# Reading a nanobody interface on a peroxiredoxin, one change at a time

Target, a peroxiredoxin from Micrococcaceae (possibly one domain of it): MVTGSSLPAPAAGQHAPAFALSNQYGELIESSAMGEDAFFLVFYPFAFSAVCGSELEELQKIHSEFTAQGVRILGISVDHKFALRTYAEQIHCGFDLLADFWPHGAVAKRYGAFNLESGAATRNTFLIQGERIIDSFSSPIHQARAITRYRQALELLK

Starting binder, a nanobody: QVKLEESGGGLVQAGGSLRLSCAASERTVLEYDQAWFRQAPGAEREFVAVIKGLRGRTYYADSVKGRFTISRDNAKVTVYLQMNNLKREDTAVYFCAVGRWGTRVSEPEYIRYWGQGTQVTVSS

A model of the two together, with the target as the first chain:
Amino acid sequence: MVTGSSLPAPAAGQHAPAFALSNQYGELIESSAMGEDAFFLVFYPFAFSAVCGSELEELQKIHSEFTAQGVRILGISVDHKFALRTYAEQIHCGFDLLADFWPHGAVAKRYGAFNLESGAATRNTFLIQGERIIDSFSSPIHQARAITRYRQALELLK
Amino acid sequence: QVKLEESGGGLVQAGGSLRLSCAASERTVLEYDQAWFRQAPGAEREFVAVIKGLRGRTYYADSVKGRFTISRDNAKVTVYLQMNNLKREDTAVYFCAVGRWGTRVSEPEYIRYWGQGTQVTVSS
């Protein structure tokens, strides 16, 4: 059982909480500006941890598979945009990493993906289209989310 | 570093047509929303048209709606602006522009890369 609580995550079929956050380059990314494109919102605890790094690197390797199907990837953590810029360069991550830095973890909290004891995001992933949750999944803090689960989620967009 | 190169501008009579092209140096631009802006003498740059997202939804400024069409050829990494029924008030420098997906690319401050511009002059 996972210790450390957050608010309940929105379920499939429910409205996706809105967000407006800077990416690692300081560009404002708004959920309201995403139109009909589907995307994964991938919460992770902190930049520079080994599990986070390998997860994001694996997602980058298959990023073109997702964009070919009309789906984008957004990473999101509580790190400041300057830390995320360095992190993205270090792991060669080409997709956006969103800074849920201030108010600290506010977007993670709305998604039920914030650990109140650690002050970091959990490992929750949401597939979002049209401001609605299509699918969601998670893993324990020390375990990477499986790529096969991402592919299963993509099947729901047909 | 993405470079955007406009072509196709020139002098045209009112009621005429022109087609602008914008070739991008990097395929990474396909991950961006792609837009046209214009700037008349003494005015600020204004939004003209955008093609957004992986599905290519288009939006137009009211002043050009029904007369201008934005399109793209992903294989050539090129965006086009077909301008029909041109009017004297369409005279401006036209700029190719790209902004990251998920931003308000109709606002100049959200544009990541700008082309150098191509002059369109509409005479009577």

Peroxiredoxins are enzymes that use a reactive cysteine to break down peroxides. Everything below, structures and outcomes alike, is computed; no assay has tested any of these designs.

## The site

The target surface of interest combines strands, loops and a little helix. Its acidic residues are Glu27, Glu30, Glu36, Asp37 and Asp96. Among them lie greasy side chains such as Leu28, Phe39 and Leu74, one prominent positive charge, Arg72, and small residues such as Gly35 and Gly70. A binder can therefore use charge, greasy packing and hydrogen bonds to the target's backbone.

Binder residues are numbered sequentially along the chain. Residue 32 is in CDR1, 52 to 57 are in CDR2, and 100 to 112 are in CDR3. The starting binder has no reliably modelled placement on the target, so its contacts cannot be named. Each mutant is compared with the running best, and a change is carried forward only if the mutant is predicted to be better.

## Trp101→Lys

The predicted effect of Trp101→Lys on binding, judged against the running best, is a reduction. In CDR3, a broad aromatic side chain becomes a flexible, positively charged one. Neither version is placed reliably, so no contact explains the loss. The lost aromatic surface may matter.

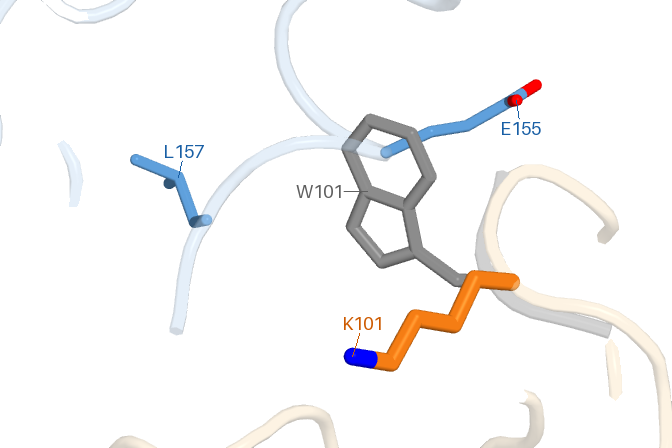
Close-up of Trp101→Lys, with the old binder laid onto the new pose, old side chain gray, new one orange, and target residues Glu155 and Leu157 blue. The close-ups each come from a single predicted structure, whose polar contacts are dashed; the text counts only contacts that most of the models share.

## Gly53→Ala

Predicted consequence of Gly53→Ala: weakened binding. The change adds only a methyl group in CDR2. With no dependable pose before or after, the contacts are silent on the cause; even this small side chain may be unwelcome.

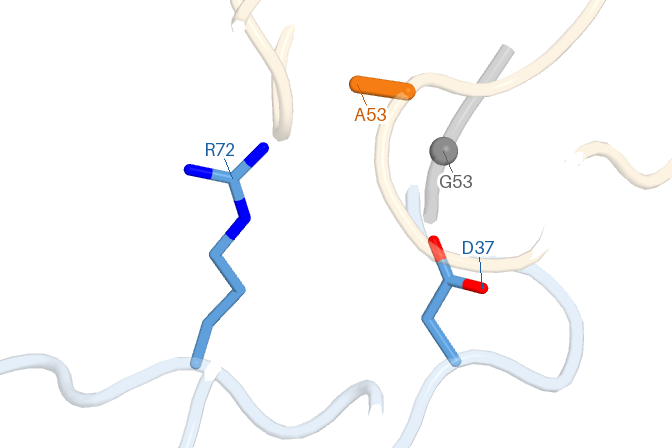
Close-up of Gly53→Ala, with target residues Asp37 and Arg72.

## Arg55→Gly

According to the structural model, Arg55→Gly decreases binding to the target. It removes a long, positively charged CDR2 side chain entirely. Losing that charge near an acidic surface is a plausible reason, although the uncertain poses show no particular contact being lost.

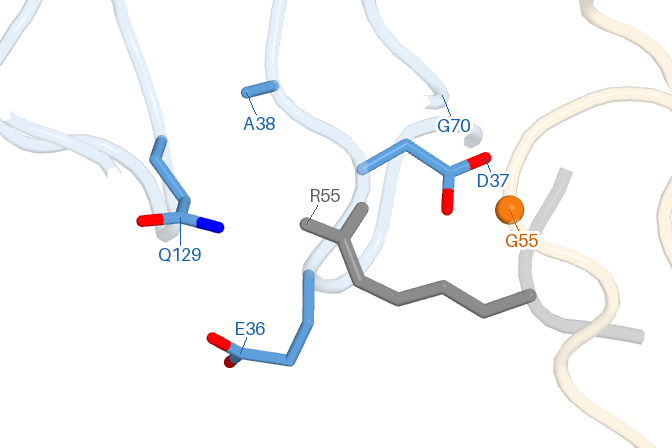
Close-up of Arg55→Gly, with target residues Glu36, Asp37, Ala38, Gly70 and Gln129.

## Gly53→Gln

In silico, Gly53→Gln should lower affinity for the target. Here the glycine gains a long, polar side chain instead of a methyl group. The placement is still unsettled, but the result fits the earlier suspicion that position 53 has little use for a side chain.

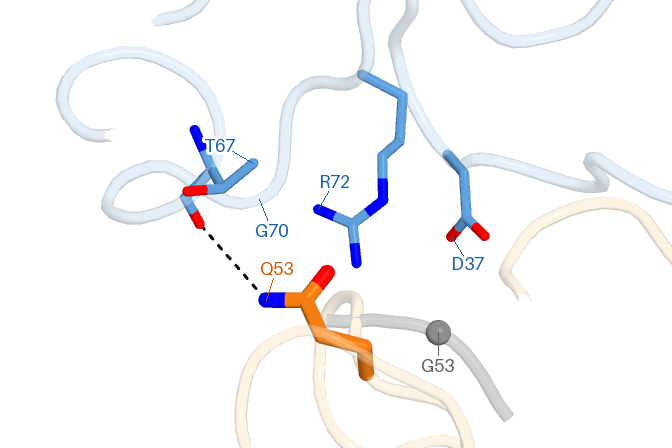
Close-up of Gly53→Gln, with target residues Asp37, Thr67, Gly70 and Arg72.

## Arg55→His

Adding Arg55→His to the binder should make binding weaker, by prediction. Histidine is shorter than arginine and mostly uncharged at neutral pH. As with glycine, the loss may reflect the missing full charge, but no reliable contacts exist to confirm it.

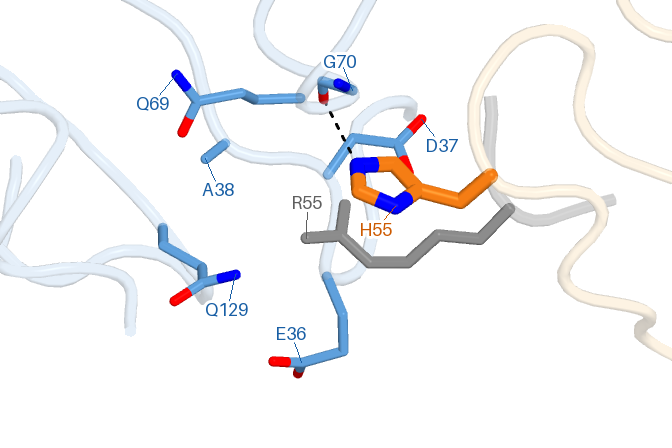
Close-up of Arg55→His, with target residues Glu36, Asp37, Ala38, Gln69, Gly70 and Gln129.

## Leu54→Gly

The predicted effect of Leu54→Gly on binding, judged against the running best, is a reduction. This change deletes a greasy CDR2 side chain. Less greasy surface is a reasonable explanation, but the model cannot say what that leucine was touching.

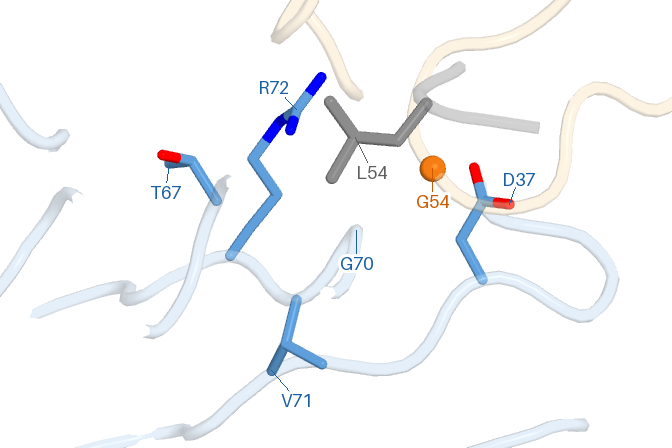
Close-up of Leu54→Gly, with target residues Asp37, Thr67, Gly70, Val71 and Arg72.

## Gly102→Lys

Predicted consequence of Gly102→Lys: weakened binding. A CDR3 residue with no side chain acquires a long, charged one. The added bulk may be a problem, but neither binder has a trustworthy pose from which to judge.

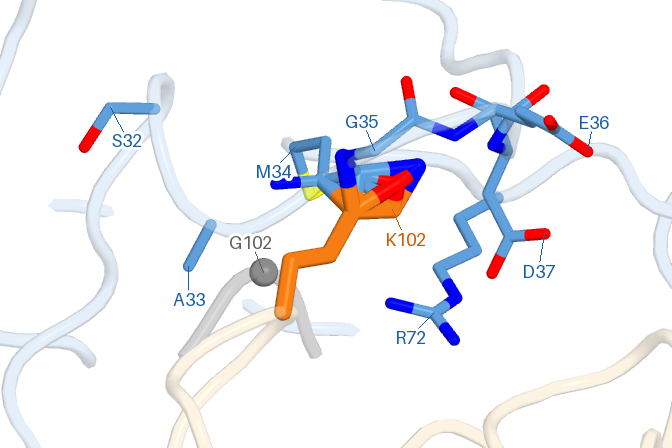
Close-up of Gly102→Lys, with the old binder laid onto the new pose and target residues Ser32, Ala33, Met34, Gly35, Glu36, Asp37 and Arg72.

## Leu54→Lys

According to the structural model, Leu54→Lys decreases binding to the target. Unlike glycine, lysine keeps plenty of length, but it ends in a positive charge. Both losses fit a preference for a greasy side chain at 54, still without a dependable contact to prove it.

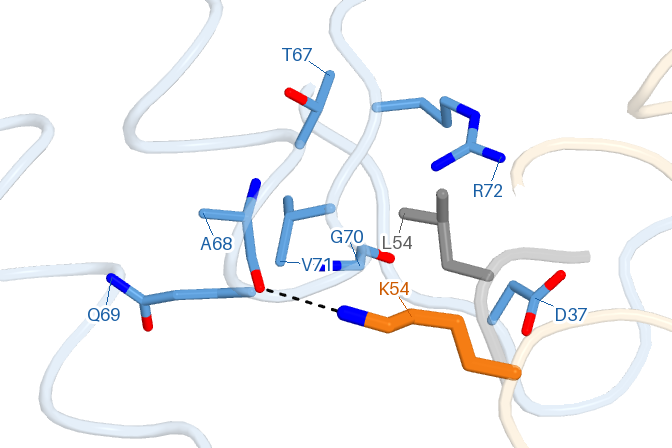
Close-up of Leu54→Lys, with target residues Asp37, Thr67, Ala68, Gln69, Gly70, Val71 and Arg72.

## Gly102→Gln

In silico, Gly102→Gln should lower affinity for the target. Glutamine is long like lysine but uncharged, so charge alone is unlikely to account for both losses. Size remains a possible common factor; the poses do not settle it.

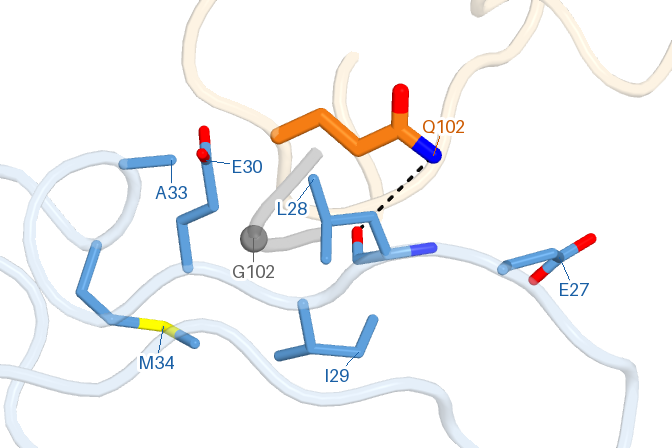
Close-up of Gly102→Gln, with target residues Glu27, Leu28, Ile29, Glu30, Ala33 and Met34.

## Gly102→Pro

Adding Gly102→Pro to the binder should make binding weaker, by prediction. Proline is compact but rigid, and its backbone lacks the hydrogen that other residues can offer. Either trait could hurt where glycine was flexible, but no reliable contact identifies the cause.

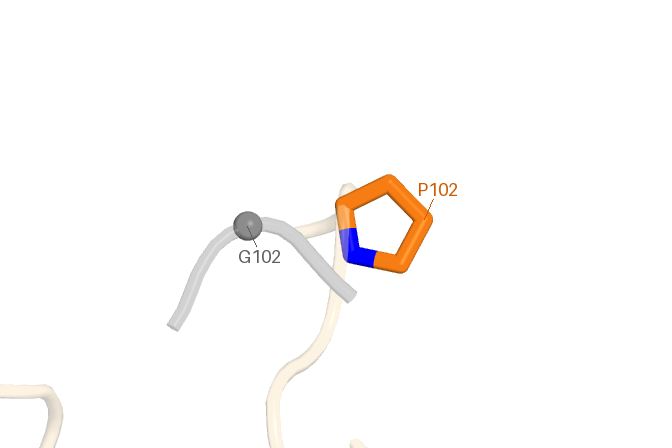
Close-up of Gly102→Pro, with the old binder laid onto the new pose and no target residue close enough to be drawn.

## Arg55→Tyr with Arg112→His

The predicted effect of Arg55→Tyr and Arg112→His together, judged against the running best, is a reduction. The pair replaces one arginine in CDR2 and another in CDR3, trimming the binder's positive charge. That may be costly beside acidic residues, but the two changes cannot be separated and the placement is uncertain.

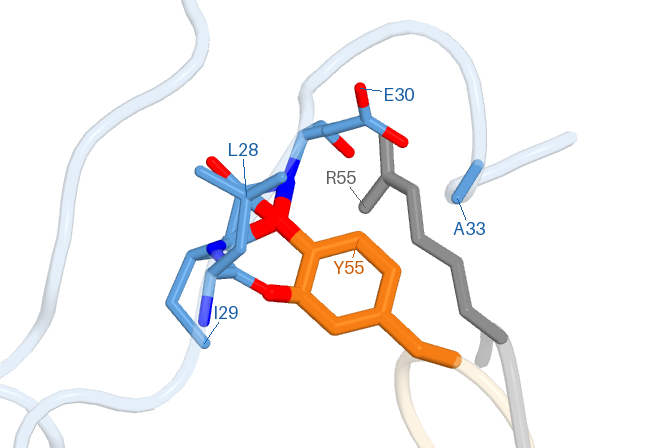
Close-up of Arg55→Tyr, with the old binder laid onto the new pose and target residues Leu28, Ile29, Glu30 and Ala33.

## Leu54→Ile with Arg112→Val

Predicted consequence of Leu54→Ile and Arg112→Val together: greatly strengthened binding. This mutant becomes the running best, and its pose is now modelled with confidence. Ile54 packs against the target's Thr67 and Gly70, while its backbone hydrogen-bonds to Asp37. Val112 has no lasting contact with the target. Isoleucine keeps the greasy character of leucine in a different shape, which may suit this spot, but the pair was tested together and neither change can claim the gain.

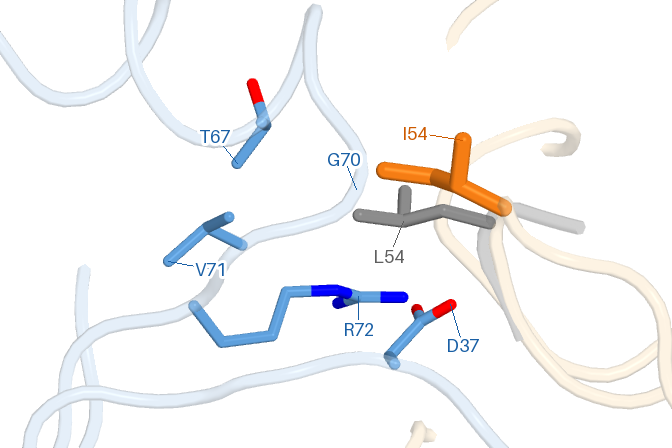
Close-up of Leu54→Ile, with target residues Asp37, Thr67, Gly70, Val71 and Arg72.

## Arg104→Gln

According to the structural model, Arg104→Gln strongly decreases binding to the target. In the running best, Arg104 packs against Glu30 and forms a salt bridge with it. Glutamine has no charge to replace that bridge, a likely reason for the loss, and the mutant no longer has a dependable pose.

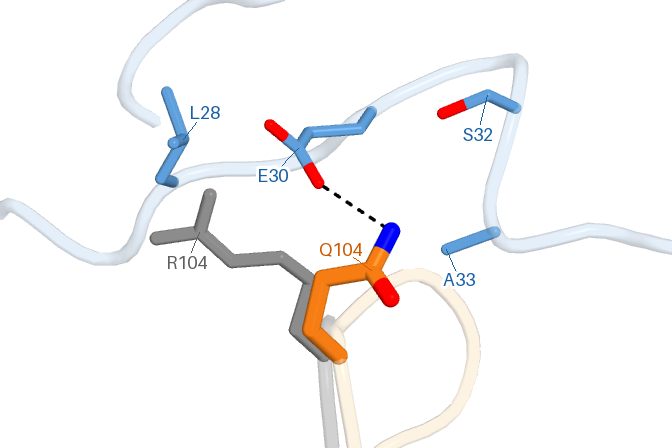
Close-up of Arg104→Gln, with target residues Leu28, Glu30, Ser32 and Ala33.

## Arg57→His

In silico, Arg57→His should not alter affinity for the target appreciably. Arg57 packs against Glu36 and forms a salt bridge with it; His57 keeps the packing but not the bridge. The retained packing may be enough here. The running best keeps Arg57.

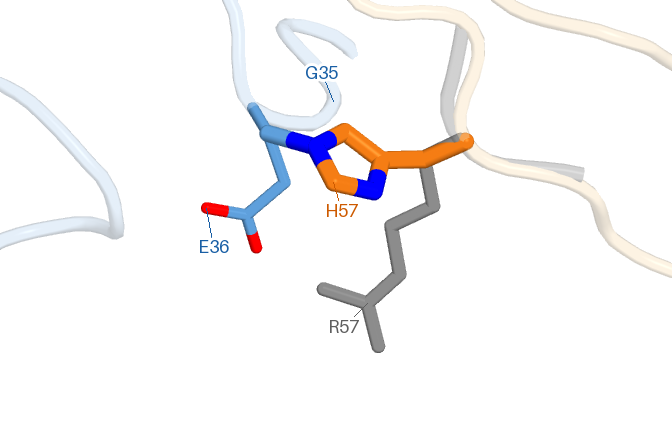
Close-up of Arg57→His, with target residues Gly35 and Glu36.

## Tyr32→Asp

Adding Tyr32→Asp to the binder should make binding tighter, by prediction, and the mutant becomes the running best. Neither Tyr32 nor Asp32 holds a steady contact with the target. Elsewhere, Ile54 now also packs against Arg72, but the contacts do not show how a CDR1 change would cause this, so the gain remains largely unexplained.

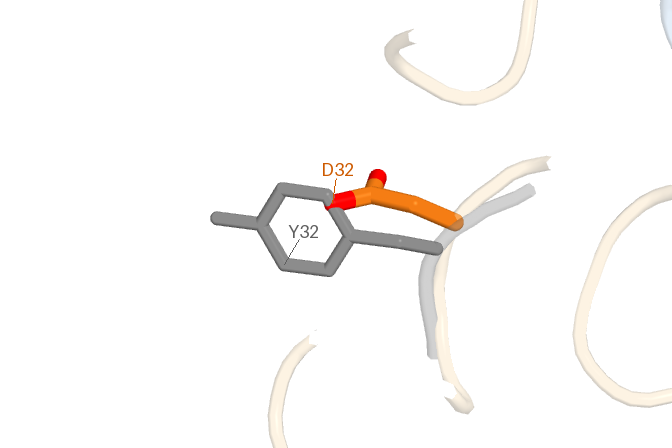
Close-up of Tyr32→Asp, with no target residue close enough to be drawn.

## Val112→Arg

The predicted effect of Val112→Arg on binding, judged against the running best, is an improvement, and this mutant takes over as the running best. The change restores the starting residue. Where Val112 had no steady contact, Arg112 packs against Glu27 and forms a salt bridge with it, a natural match of opposite charges.

The surroundings shift too. Arg55 gains packing on Gly70 and Tyr110 on Leu28, while Arg100 gives up its own salt bridge with Glu27 and sits close to the like-charged Arg72.

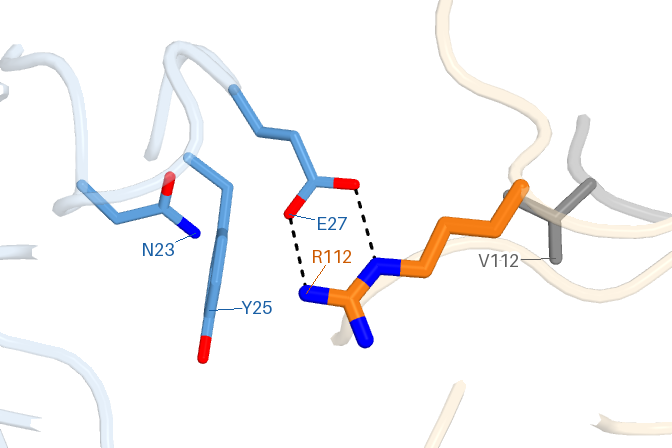
Close-up of Val112→Arg, with target residues Asn23, Tyr25 and Glu27.

## Arg104→Tyr

Predicted consequence of Arg104→Tyr: greatly weakened binding. Arg104 again starts with packing and a salt bridge to Glu30. Tyrosine offers aromatic bulk but no positive charge, and the confident pose disappears. Together with the glutamine result, this suggests that the charge matters at 104.

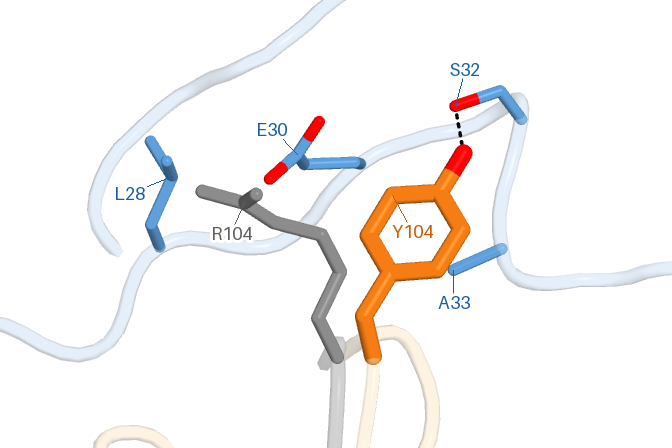
Close-up of Arg104→Tyr, with target residues Leu28, Glu30, Ser32 and Ala33.

## Arg57→Asn

According to the structural model, Arg57→Asn leaves binding to the target essentially unaffected. Arg57 now only packs against Glu36. Asn57 packs against Gly35 and Glu36, and its side chain hydrogen-bonds to the backbone of Glu36. The new polar contact may simply offset the lost arginine surface. Arg57 stays.

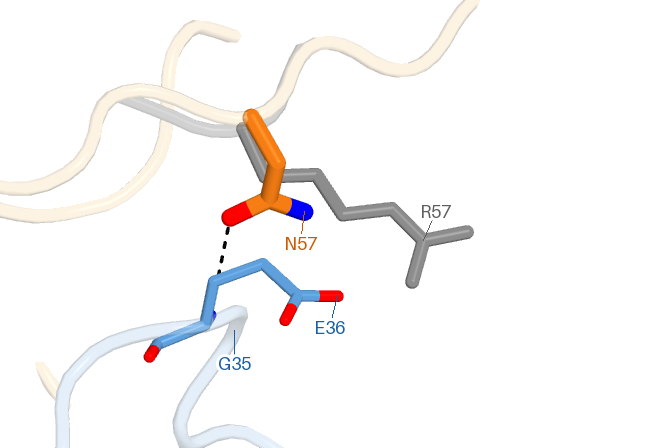
Close-up of Arg57→Asn, with target residues Gly35 and Glu36.

## The best design

The overall best is the Val112→Arg mutant. It differs from the starting binder only by Tyr32→Asp and Leu54→Ile, and is predicted to bind far better.

Final binder: QVKLEESGGGLVQAGGSLRLSCAASERTVLEDDQAWFRQAPGAEREFVAVIKGIRGRTYYADSVKGRFTISRDNAKVTVYLQMNNLKREDTAVYFCAVGRWGTRVSEPEYIRYWGQGTQVTVSS

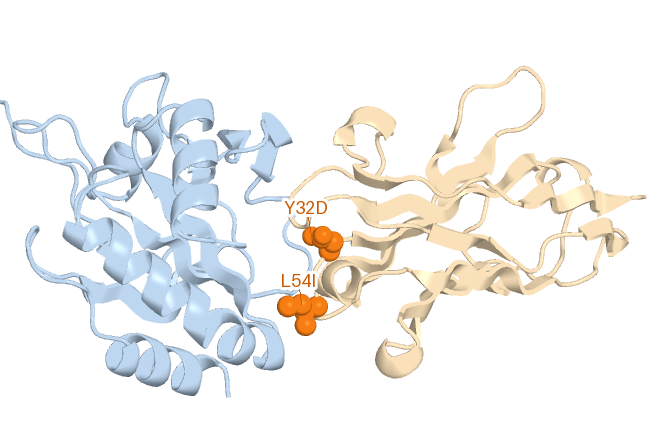
The whole final complex, with the target pale blue, the binder pale orange, and the side chains that differ from the start shown as orange spheres.

## What this target wants from a binder

The predictions favor positive charge facing the target's acidic residues. Arg104 pairs with Glu30, and neither glutamine nor tyrosine replaces it. Arg112 pairs with Glu27 and outperforms valine. Arg100 bridges to Asp96, though it also sits near Arg72; it was never varied. At 55, arginine is the best choice tried: it packs against Glu36, Asp37 and Gly70, and its side chain hydrogen-bonds to the backbone of Gln69 and Gly70. Glycine and histidine fare worse there, as does tyrosine, though only alongside a second change.

Position 54 favors a greasy side chain. Glycine and lysine lose ground, while isoleucine is kept in the best design, packing against Thr67, Gly70 and Arg72. Its large gain first came with Arg112→Val, so its own share is unproven. Trp101 packs against Met34, Asp37, Phe39, Arg72 and Leu74, and lysine is a poor substitute.

Keep glycine at 53 and 102: every replacement tried is predicted to weaken binding. Gly102 also makes a backbone-to-backbone hydrogen bond with Glu30. Position 57 is forgiving, with arginine, histidine and asparagine about equal. Aspartate is favored over tyrosine at 32, for reasons the contacts do not reveal.

Above all, the predictions favor avoiding three things: removing the positive charge at 104, filling the glycine positions, and putting a positive charge at 54.